The target was a DinB-like domain-containing protein from Bacteroidota.

Target sequence: MHKDDIADLIDAKYSDLIIWLQNQTDESWTLGPEGKWTTGQQALHLLQSTIPLNNALSMPKFLLRFKYGKVNRPIRSYEAIAKRYNKRLKDAKGTTFKGSRNMKIPKLSDKQYILNRLQTEAKKLQYKTRRISDANLDTVVLPHPLMGKMPVREIIMWTAYHVEQHLETLKNYYSELAINENNLTLKQ

Starting minibinder sequence: MTEEEEDARATRVLFRAVAYAKQGRLAEYLGTITDEEFEYLLGTYAVYNGFDEEAIEAFKELYRRAK

Backbone model:
């Protein structure tokens, strides 16, 4: 996938998420399936995933190579990255990722800040994606907590997929909630 | 600006920040730089501090106060 297409994909996926979240009621922010993340927690998780990537990509590339090394393998396709990530999630089933279960529950007063930060970080990532050379996109690596060290191009493609996956989870929850007609569950 | 020019600028900002920090004058230097230049410092700081949220927020607050 060309870097300009990846940047457009990031824009599309973050825009879809932000627009969808803005269209939900304020009560929905603290809702989630029992034992699972609230809407606010999913939004915060995506922000906490994006910020470290943008921070690392602001470093001089020679320092990233010194810190993490480099690779020269072929770049995986978007579909291959998505498939590999889903397999790693499935294999980790029953293992609690500390950030995923003990994550702070964002307050309603945090909603607009988190949405604004998601938009800002998405724009930064798009800018960086277009500015980084293809050589560095394909050879500079960063650590992924579940997938190991990955070329920057692959991590940016994964980031777009990660946003899409969380949005689909949110949409599925609210579709089921509307069907059930039960009292909404509020999480504190 | 090319990627090489941006990396060179980020390197200069980093080395100046380190030099001022060794003299206990980091806040003075932070008062002279742009938000874009601070982002270069923040990126390096975050990576080398293992993305410690408290450390990152403390560094952002130091920058905010220096302006």
């Amino acid at each position: 996938m060309h870097k300009d297409d990846i940047a457009d994909l990031i824009d599309a996926k973050y825009s879809d998420l932000i627009i969808w979240l803005q269209n939900q009621t304020d009560e929905s922010w603290t809702l989630g399936p029992e034992g699972k993340w609230t809407t606010g927690q999913q939004a915060l998780h995506l922000l906490q995933s994006t910020i470290p990537l943008n921070n690392a990509l602001s470093m001089p590339k020679f320092l990233l190579r010194f810190k993490y090394g480099k690779v020269n393998r072929p770049i995986r396709s978007y579909e291959a990255i998505a498939k590999r990530y889903n397999k790693r999630l499935k294999d980790a089933k029953g293992t609690t990722f500390k950030g995923s279960r003990n994550m702070k529950i964002p307050k309603l007063s945090d909603k607009q800040y988190i949405l604004n930060r998601l938009q800002t970080e998405a724009k930064k990532l798009q800018y960086k994606t277009r500015r980084i050379s293809d050589a560095n996109l394909d050879t500079v690596v960063l650590p992924h907590p579940l997938m190991g060290k990955m070329p920057v191009r692959e991590i940016i493609m994964w980031t777009a997929y990660h946003v899409e996956q969380h949005l689909e989870t949110l949409k599925n929850y609210y579709s089921e909630l509307a069907i059930n007609e039960n009292n909404l569950t509020l999480k504190q | 600006m090319t990627e090489e020019e941006e990396d060179a600028r980020a390197t200069r900002v980093l080395f100046r920040a380190v030099a001022y920090a060794k003299q206990g004058r980091l806040a003075e230097y932070l008062g002279t730089i742009t938000d874009e230049e601070f982002e270069y410092l923040l990126g390096t700081y975050a990576v080398y501090n293992g993305f410690d949220e408290e450390a990152i927020e403390a560094f952002k607050e130091l920058y905010r106060r220096a302006k």

All structures and binding outcomes here were computed, and none was checked by experiment.

The E3A, D7G, A46G, E53P mutant was predicted to bind far less avidly than the incumbent, the best design so far and at this point the starting one. In the binder's first helix, Glu3 had hydrogen-bonded to target Ser133 and Asn136, and Asp7 had formed a salt bridge with target Lys61. Binder Ala46 had rested on target Asn55, while binder Glu53 grazed target Gln48. Glycine and proline can destabilize helices, but the mutant had no reliable pose and no single mutation could be blamed.

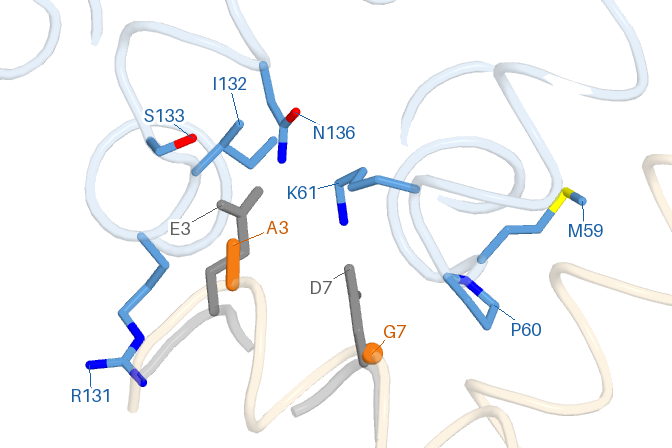
E3A and D7G overlaid on the earlier pose near target Lys61, Ser133 and Asn136, with old side chains gray, new ones orange and target residues blue. Here and below, any dashes link polar atoms that lie close in one sampled model; some don't hold up in repeat predictions, and the text doesn't count them.

For E3Y, A10E, T44M, F51V, the predicted affinity was severely compromised. Besides removing the Glu3 carboxylate, these mutations put a charge where binder Ala10 met target Pro60, lengthened binder Thr44 beside target Met59, and shrank Phe51, a binder loop residue lying on target Pro52. The model could not place this mutant with confidence.

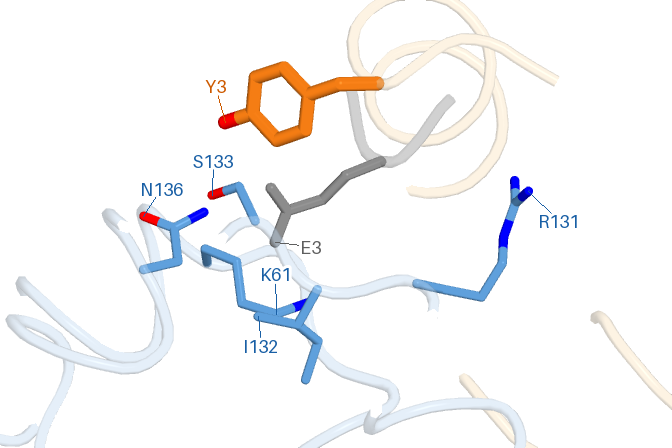
E3Y overlaid on the earlier pose near target Ile132, Ser133 and Asn136.

According to the model, T44I likely diminished binding. Thr44, in the binder's third helix, had only brushed target Met59 and Pro60, whereas isoleucine packed against Met59. That seemingly suitable hydrophobic contact did not explain the decline.

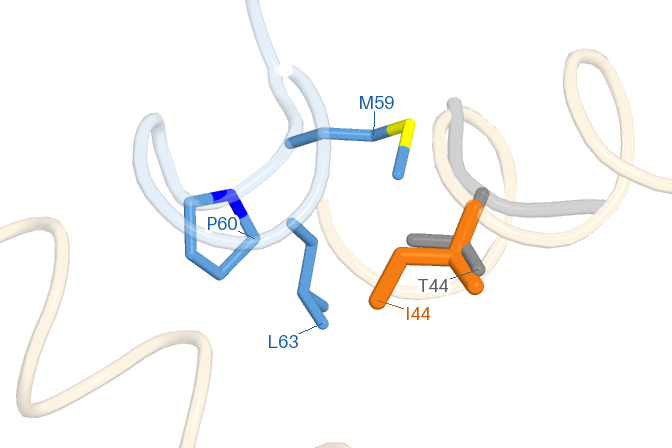
T44I beside target Met59, Pro60 and Leu63.

With M1R, E3Q, E6I, G43E, binding would probably have been much weaker. Binder Met1 and Glu6 had lain by target Arg131, and binder Gly43 close to target Asn55, Ser58 and Met59. A glutamate might have crowded the space left by glycine, and Glu3 lost its charge, but no dependable pose emerged to test either idea.

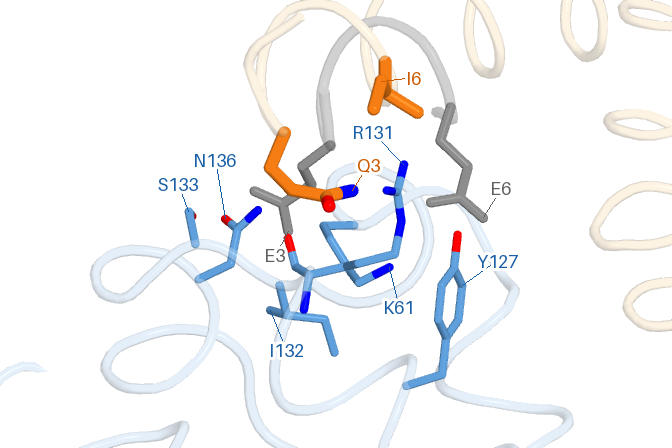
E3Q and E6I near target Tyr127, Arg131, Ser133 and Asn136.

Once E6M, E39K, Y40D, A46W were in the sequence, predicted affinity was lower. Binder Glu39 had formed a salt bridge with target Lys124, which a lysine would be expected to repel. The binder also lost the Tyr40 ring near target Ser58 and gained considerable bulk at position 46, facing target Asn55. The pose was too uncertain to separate these effects.

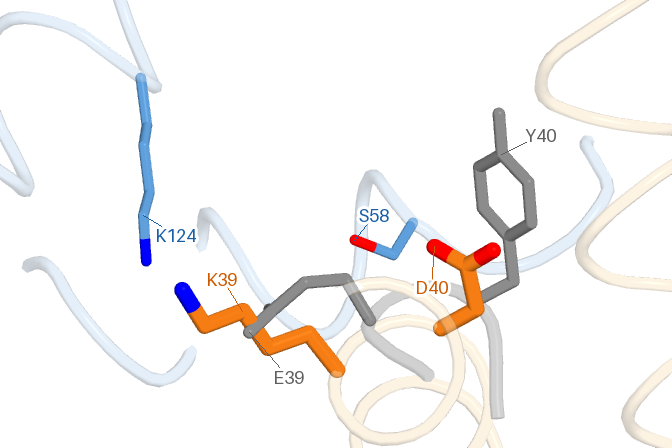
E39K and Y40D near target Ser58 and Lys124.

The A10E, L14E, L42K, F51L mutant was expected to bind less avidly than the incumbent. It adopted a different pose: binder Glu10 paired with target Lys124, binder Glu14 hydrogen-bonded to target Asn55, and binder Lys42 made no lasting contact. Binder Leu51 lay on target Leu44, Asp110, Tyr113 and Ile114, whereas phenylalanine had lain on Pro52. The new contacts apparently did not make up for those abandoned.

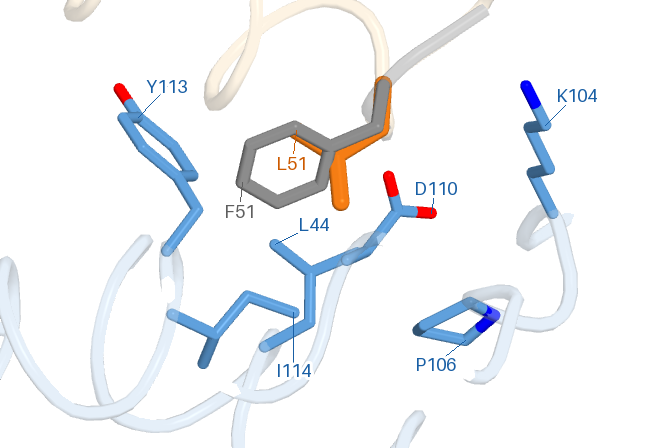
F51L near target Leu44, Asp110, Tyr113 and Ile114, with the old binder overlaid on the new pose.

The computed affinity for D7K was badly compromised. Binder Asp7 had packed against target Pro60 and engaged target Lys61 through both a salt bridge and a hydrogen bond to its backbone. Lysine could replace neither bond and brought a like charge, which may explain why no convincing pose was found.

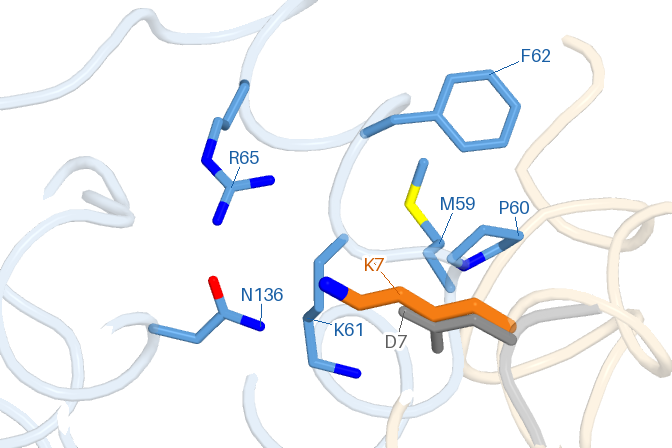
D7K overlaid on the earlier pose near target Pro60, Lys61 and Arg65.

The model suggested that D7G greatly diminished binding. Again there was no trustworthy pose, although glycine introduced no positive charge. Together, the two substitutions implied that this design depended on the aspartate itself, probably for its bonds to target Lys61.

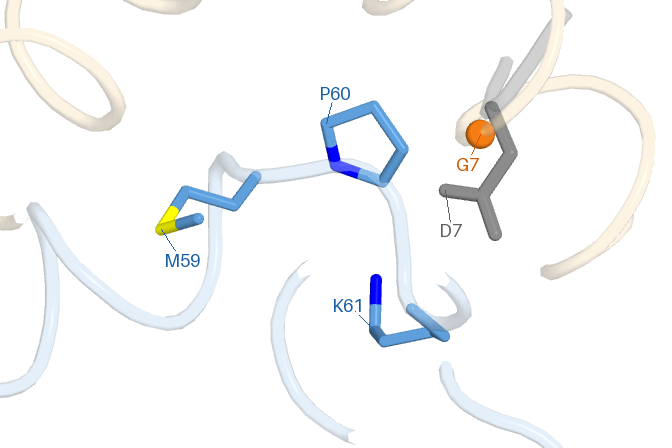
D7G overlaid on the earlier pose near target Met59, Pro60 and Lys61.

With A46T, binding would probably have been greatly improved. Alanine, in the binder's third helix, had simply packed against target Asn55. Threonine kept that contact, added a hydrogen bond to it and reached target Pro52, so its hydroxyl and methyl groups seemed well matched to a polar residue beside a nonpolar one. Binder Leu42 also settled against target Asn55, and binder Phe51 gained target Ala56 and Pro143. This mutant became the incumbent.

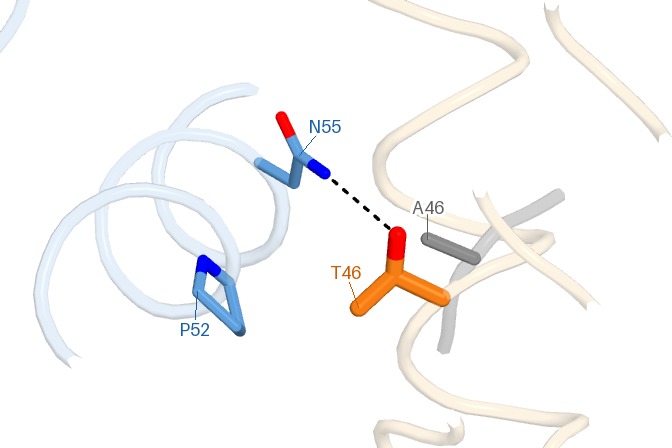
A46T beside target Pro52 and Asn55.

Once F51N was introduced, predicted affinity was far lower. The binder's phenylalanine had covered target Pro52, Ala56 and Pro143, but asparagine retained only Pro52. A small polar amide was presumably a poor substitute for an aromatic ring on this nonpolar patch.

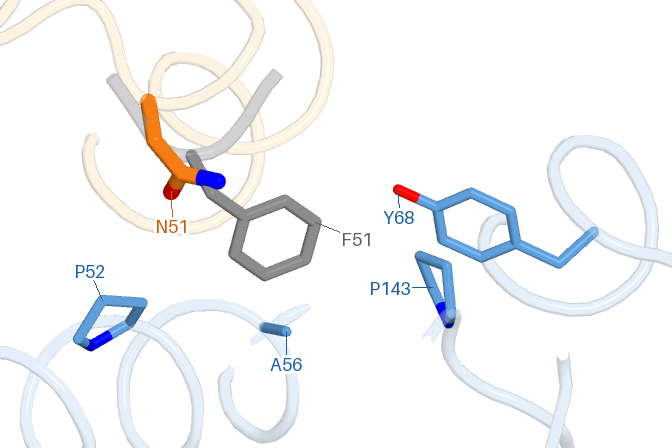
F51N near target Pro52, Ala56, Tyr68 and Pro143.

The E39Q, L42Y, D52E, E53A mutant was predicted to bind much less avidly than the incumbent. Binder Gln39 lost the salt bridge to target Lys124, and binder Ala53 lost the hydrogen bond and packing with target Gln48. Binder Tyr42 packed on target Asn55 as leucine had, and binder position 52 had no stable contact before or after. The lost polar interactions were plausible causes, but none was tested alone.

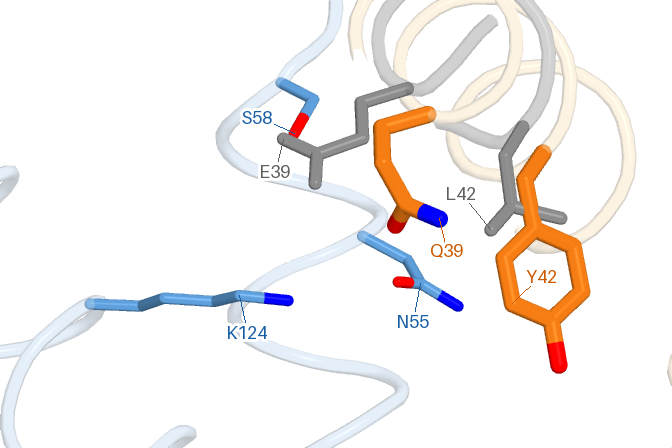
E39Q and L42Y near target Asn55, Ser58 and Lys124.

For E3W, E6D, Y40T, F51V, modelled affinity was heavily compromised, and no credible pose remained. Binder Glu6 and Tyr40 had made only glancing contacts, but Glu3 had hydrogen-bonded to target Ser133 and Asn136, and Phe51 had covered the target's nonpolar patch. Losing that ring fitted the F51N result, though the other mutations may have contributed.

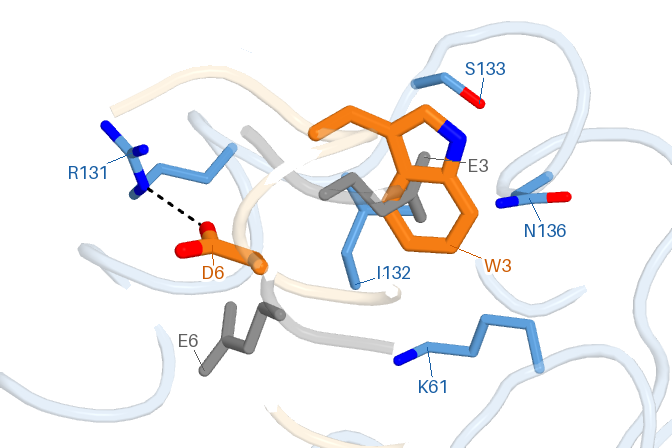
E3W and E6D near target Arg131, Ser133 and Asn136.

Going by the model, Y40W likely enhanced binding. Both the old and the new ring, in the binder's third helix, only skimmed target Ser58, so the contacts offered no clear reason. The mutant became the incumbent, carrying Trp40 together with Thr46.

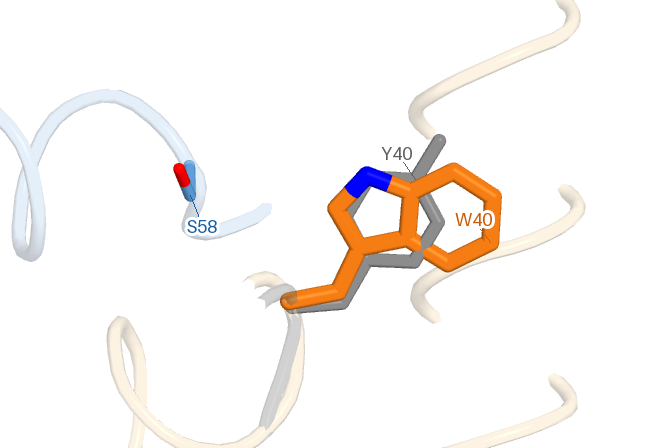
Y40W beside target Ser58.

With F51N on this new background, binding would probably have been severely compromised. Asparagine barely reached target Pro52 and gave up target Ala56 and Pro143. Binder Leu42 also lost its packing on target Asn55, and binder Thr46 lost both its contact with target Pro52 and its hydrogen bond to Asn55. The ring therefore seemed to help hold its neighbours against the target.

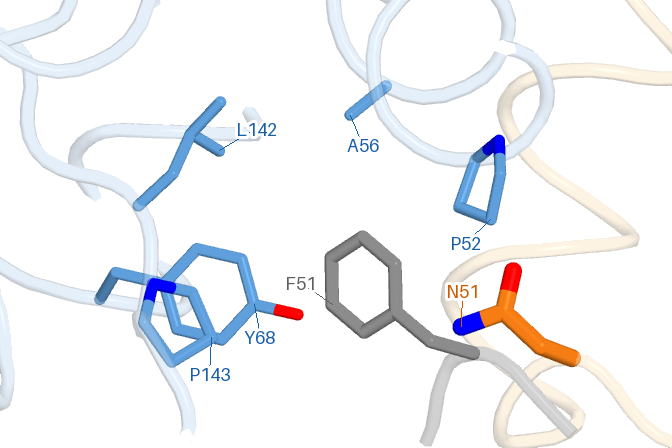
F51N near target Pro52, Ala56, Tyr68, Leu142 and Pro143.

Once D52N was in place, predicted affinity was essentially unchanged. In the incumbent, this binder loop aspartate formed a salt bridge with target Lys98, while asparagine had no persistent partner. The bridge apparently added little, and the mutation was not kept.

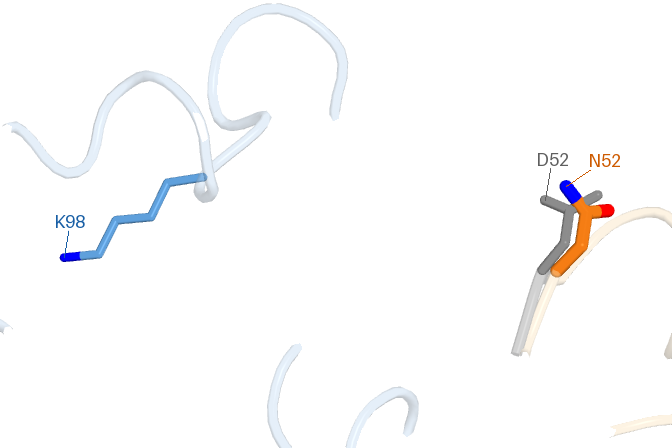
D52N near target Lys98.

The E3R, T44I, E53A, I56S mutant was expected to bind more avidly than the incumbent. Binder Ile44 packed on target Met59, Pro60 and Leu63, where threonine had reached only Met59. Ala53, in the binder's fourth helix, gave up a hydrogen bond to target Gln48 but nestled against Gln48, Ile51 and Pro52. Binder position 56 remained barely in touch with target Asn55.

Meanwhile, binder Arg3 lost the glutamate's bonds to target Ser133 and Asn136, and binder Met1 and Glu6 let go of target Arg131. Binder Asp7 shifted from target Pro60 to Phe62, binder Trp40 gained target Pro60, and binder Glu39 hydrogen-bonded to target Ser58. Broader nonpolar packing may have outweighed the lost bonds, but no mutation could be credited alone. T44I by itself and E53A in another combination had fared poorly, so context seemed to matter. All four mutations passed into the new incumbent.

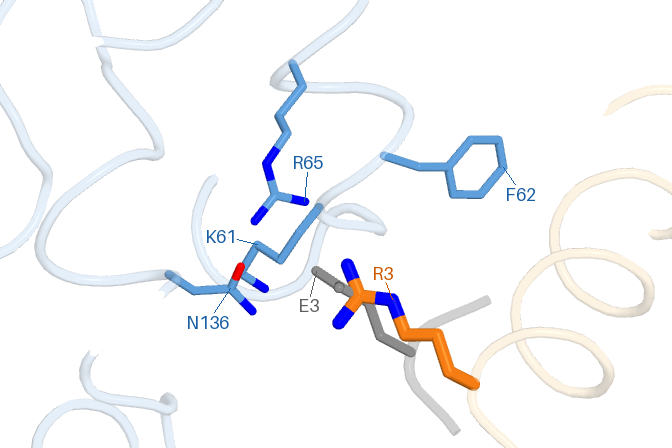
E3R near target Lys61, Phe62, Arg65 and Asn136, with the old binder overlaid on the new pose.

The computed affinity for R3E was about unaltered. Binder Arg3 had no stable contact, and the restored glutamate merely grazed target Asn136 without recovering its hydrogen bonds. This suggested that the preceding gain had come from the other mutations. The incumbent kept Arg3.

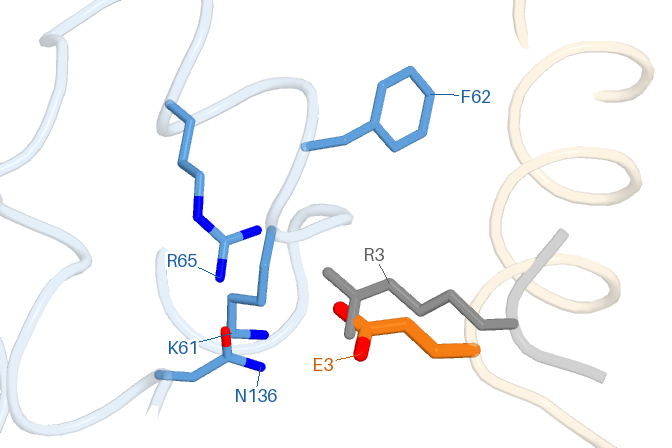
R3E near target Lys61, Phe62, Arg65 and Asn136.

The best design overall carried E3R, Y40W, T44I, A46T, E53A and I56S. Its interface was modelled with confidence, and it was predicted to bind far better than the starting design.

Final sequence: MTREEEDARATRVLFRAVAYAKQGRLAEYLGTITDEEFEWLLGIYTVYNGFDAEASEAFKELYRRAK

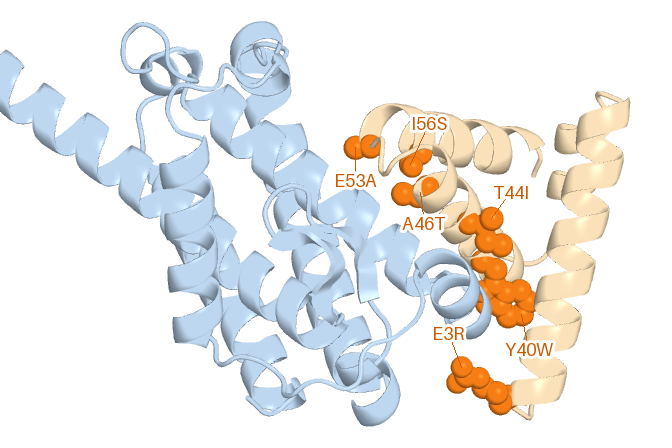
The whole final complex, with the target pale blue, the binder pale orange and the side chains that differ from the start shown as orange spheres.

The predictions favored a binder that covered the target's largely helical stretch from Gln48 to Tyr68 with nonpolar side chains and a few well-placed polar groups. The clearest preferences were for threonine at binder position 46, packing on target Pro52 and hydrogen-bonding to Asn55, and phenylalanine at binder position 51, finally resting on target Pro52, Tyr68 and Pro143. Tryptophan was preferred to tyrosine at binder position 40 and ended up against target Pro60. Binder Ile44, on target Met59, Pro60 and Leu63, and the small binder Ala53, on target Gln48, Ile51 and Pro52, were favored only as part of a combination.

Other contacts were present without being tested individually. Binder Ala10, Leu42, Val47 and Tyr48 supplied packing, with Val47 spanning target Ala56, Met59, Lys67 and Tyr68. Binder Glu39 hydrogen-bonded to target Ser58, and binder Glu57 paired with target Arg117. Binder Lys60 sat near the like charges of target Arg117 and Lys124, a possible liability.

The predictions argued against replacing binder Phe51 with a small polar residue, and against lysine or glycine in place of binder Asp7, although that aspartate was tested only before it shifted onto target Phe62. They were largely indifferent to charge at binder position 52 and, in the final design, at position 3.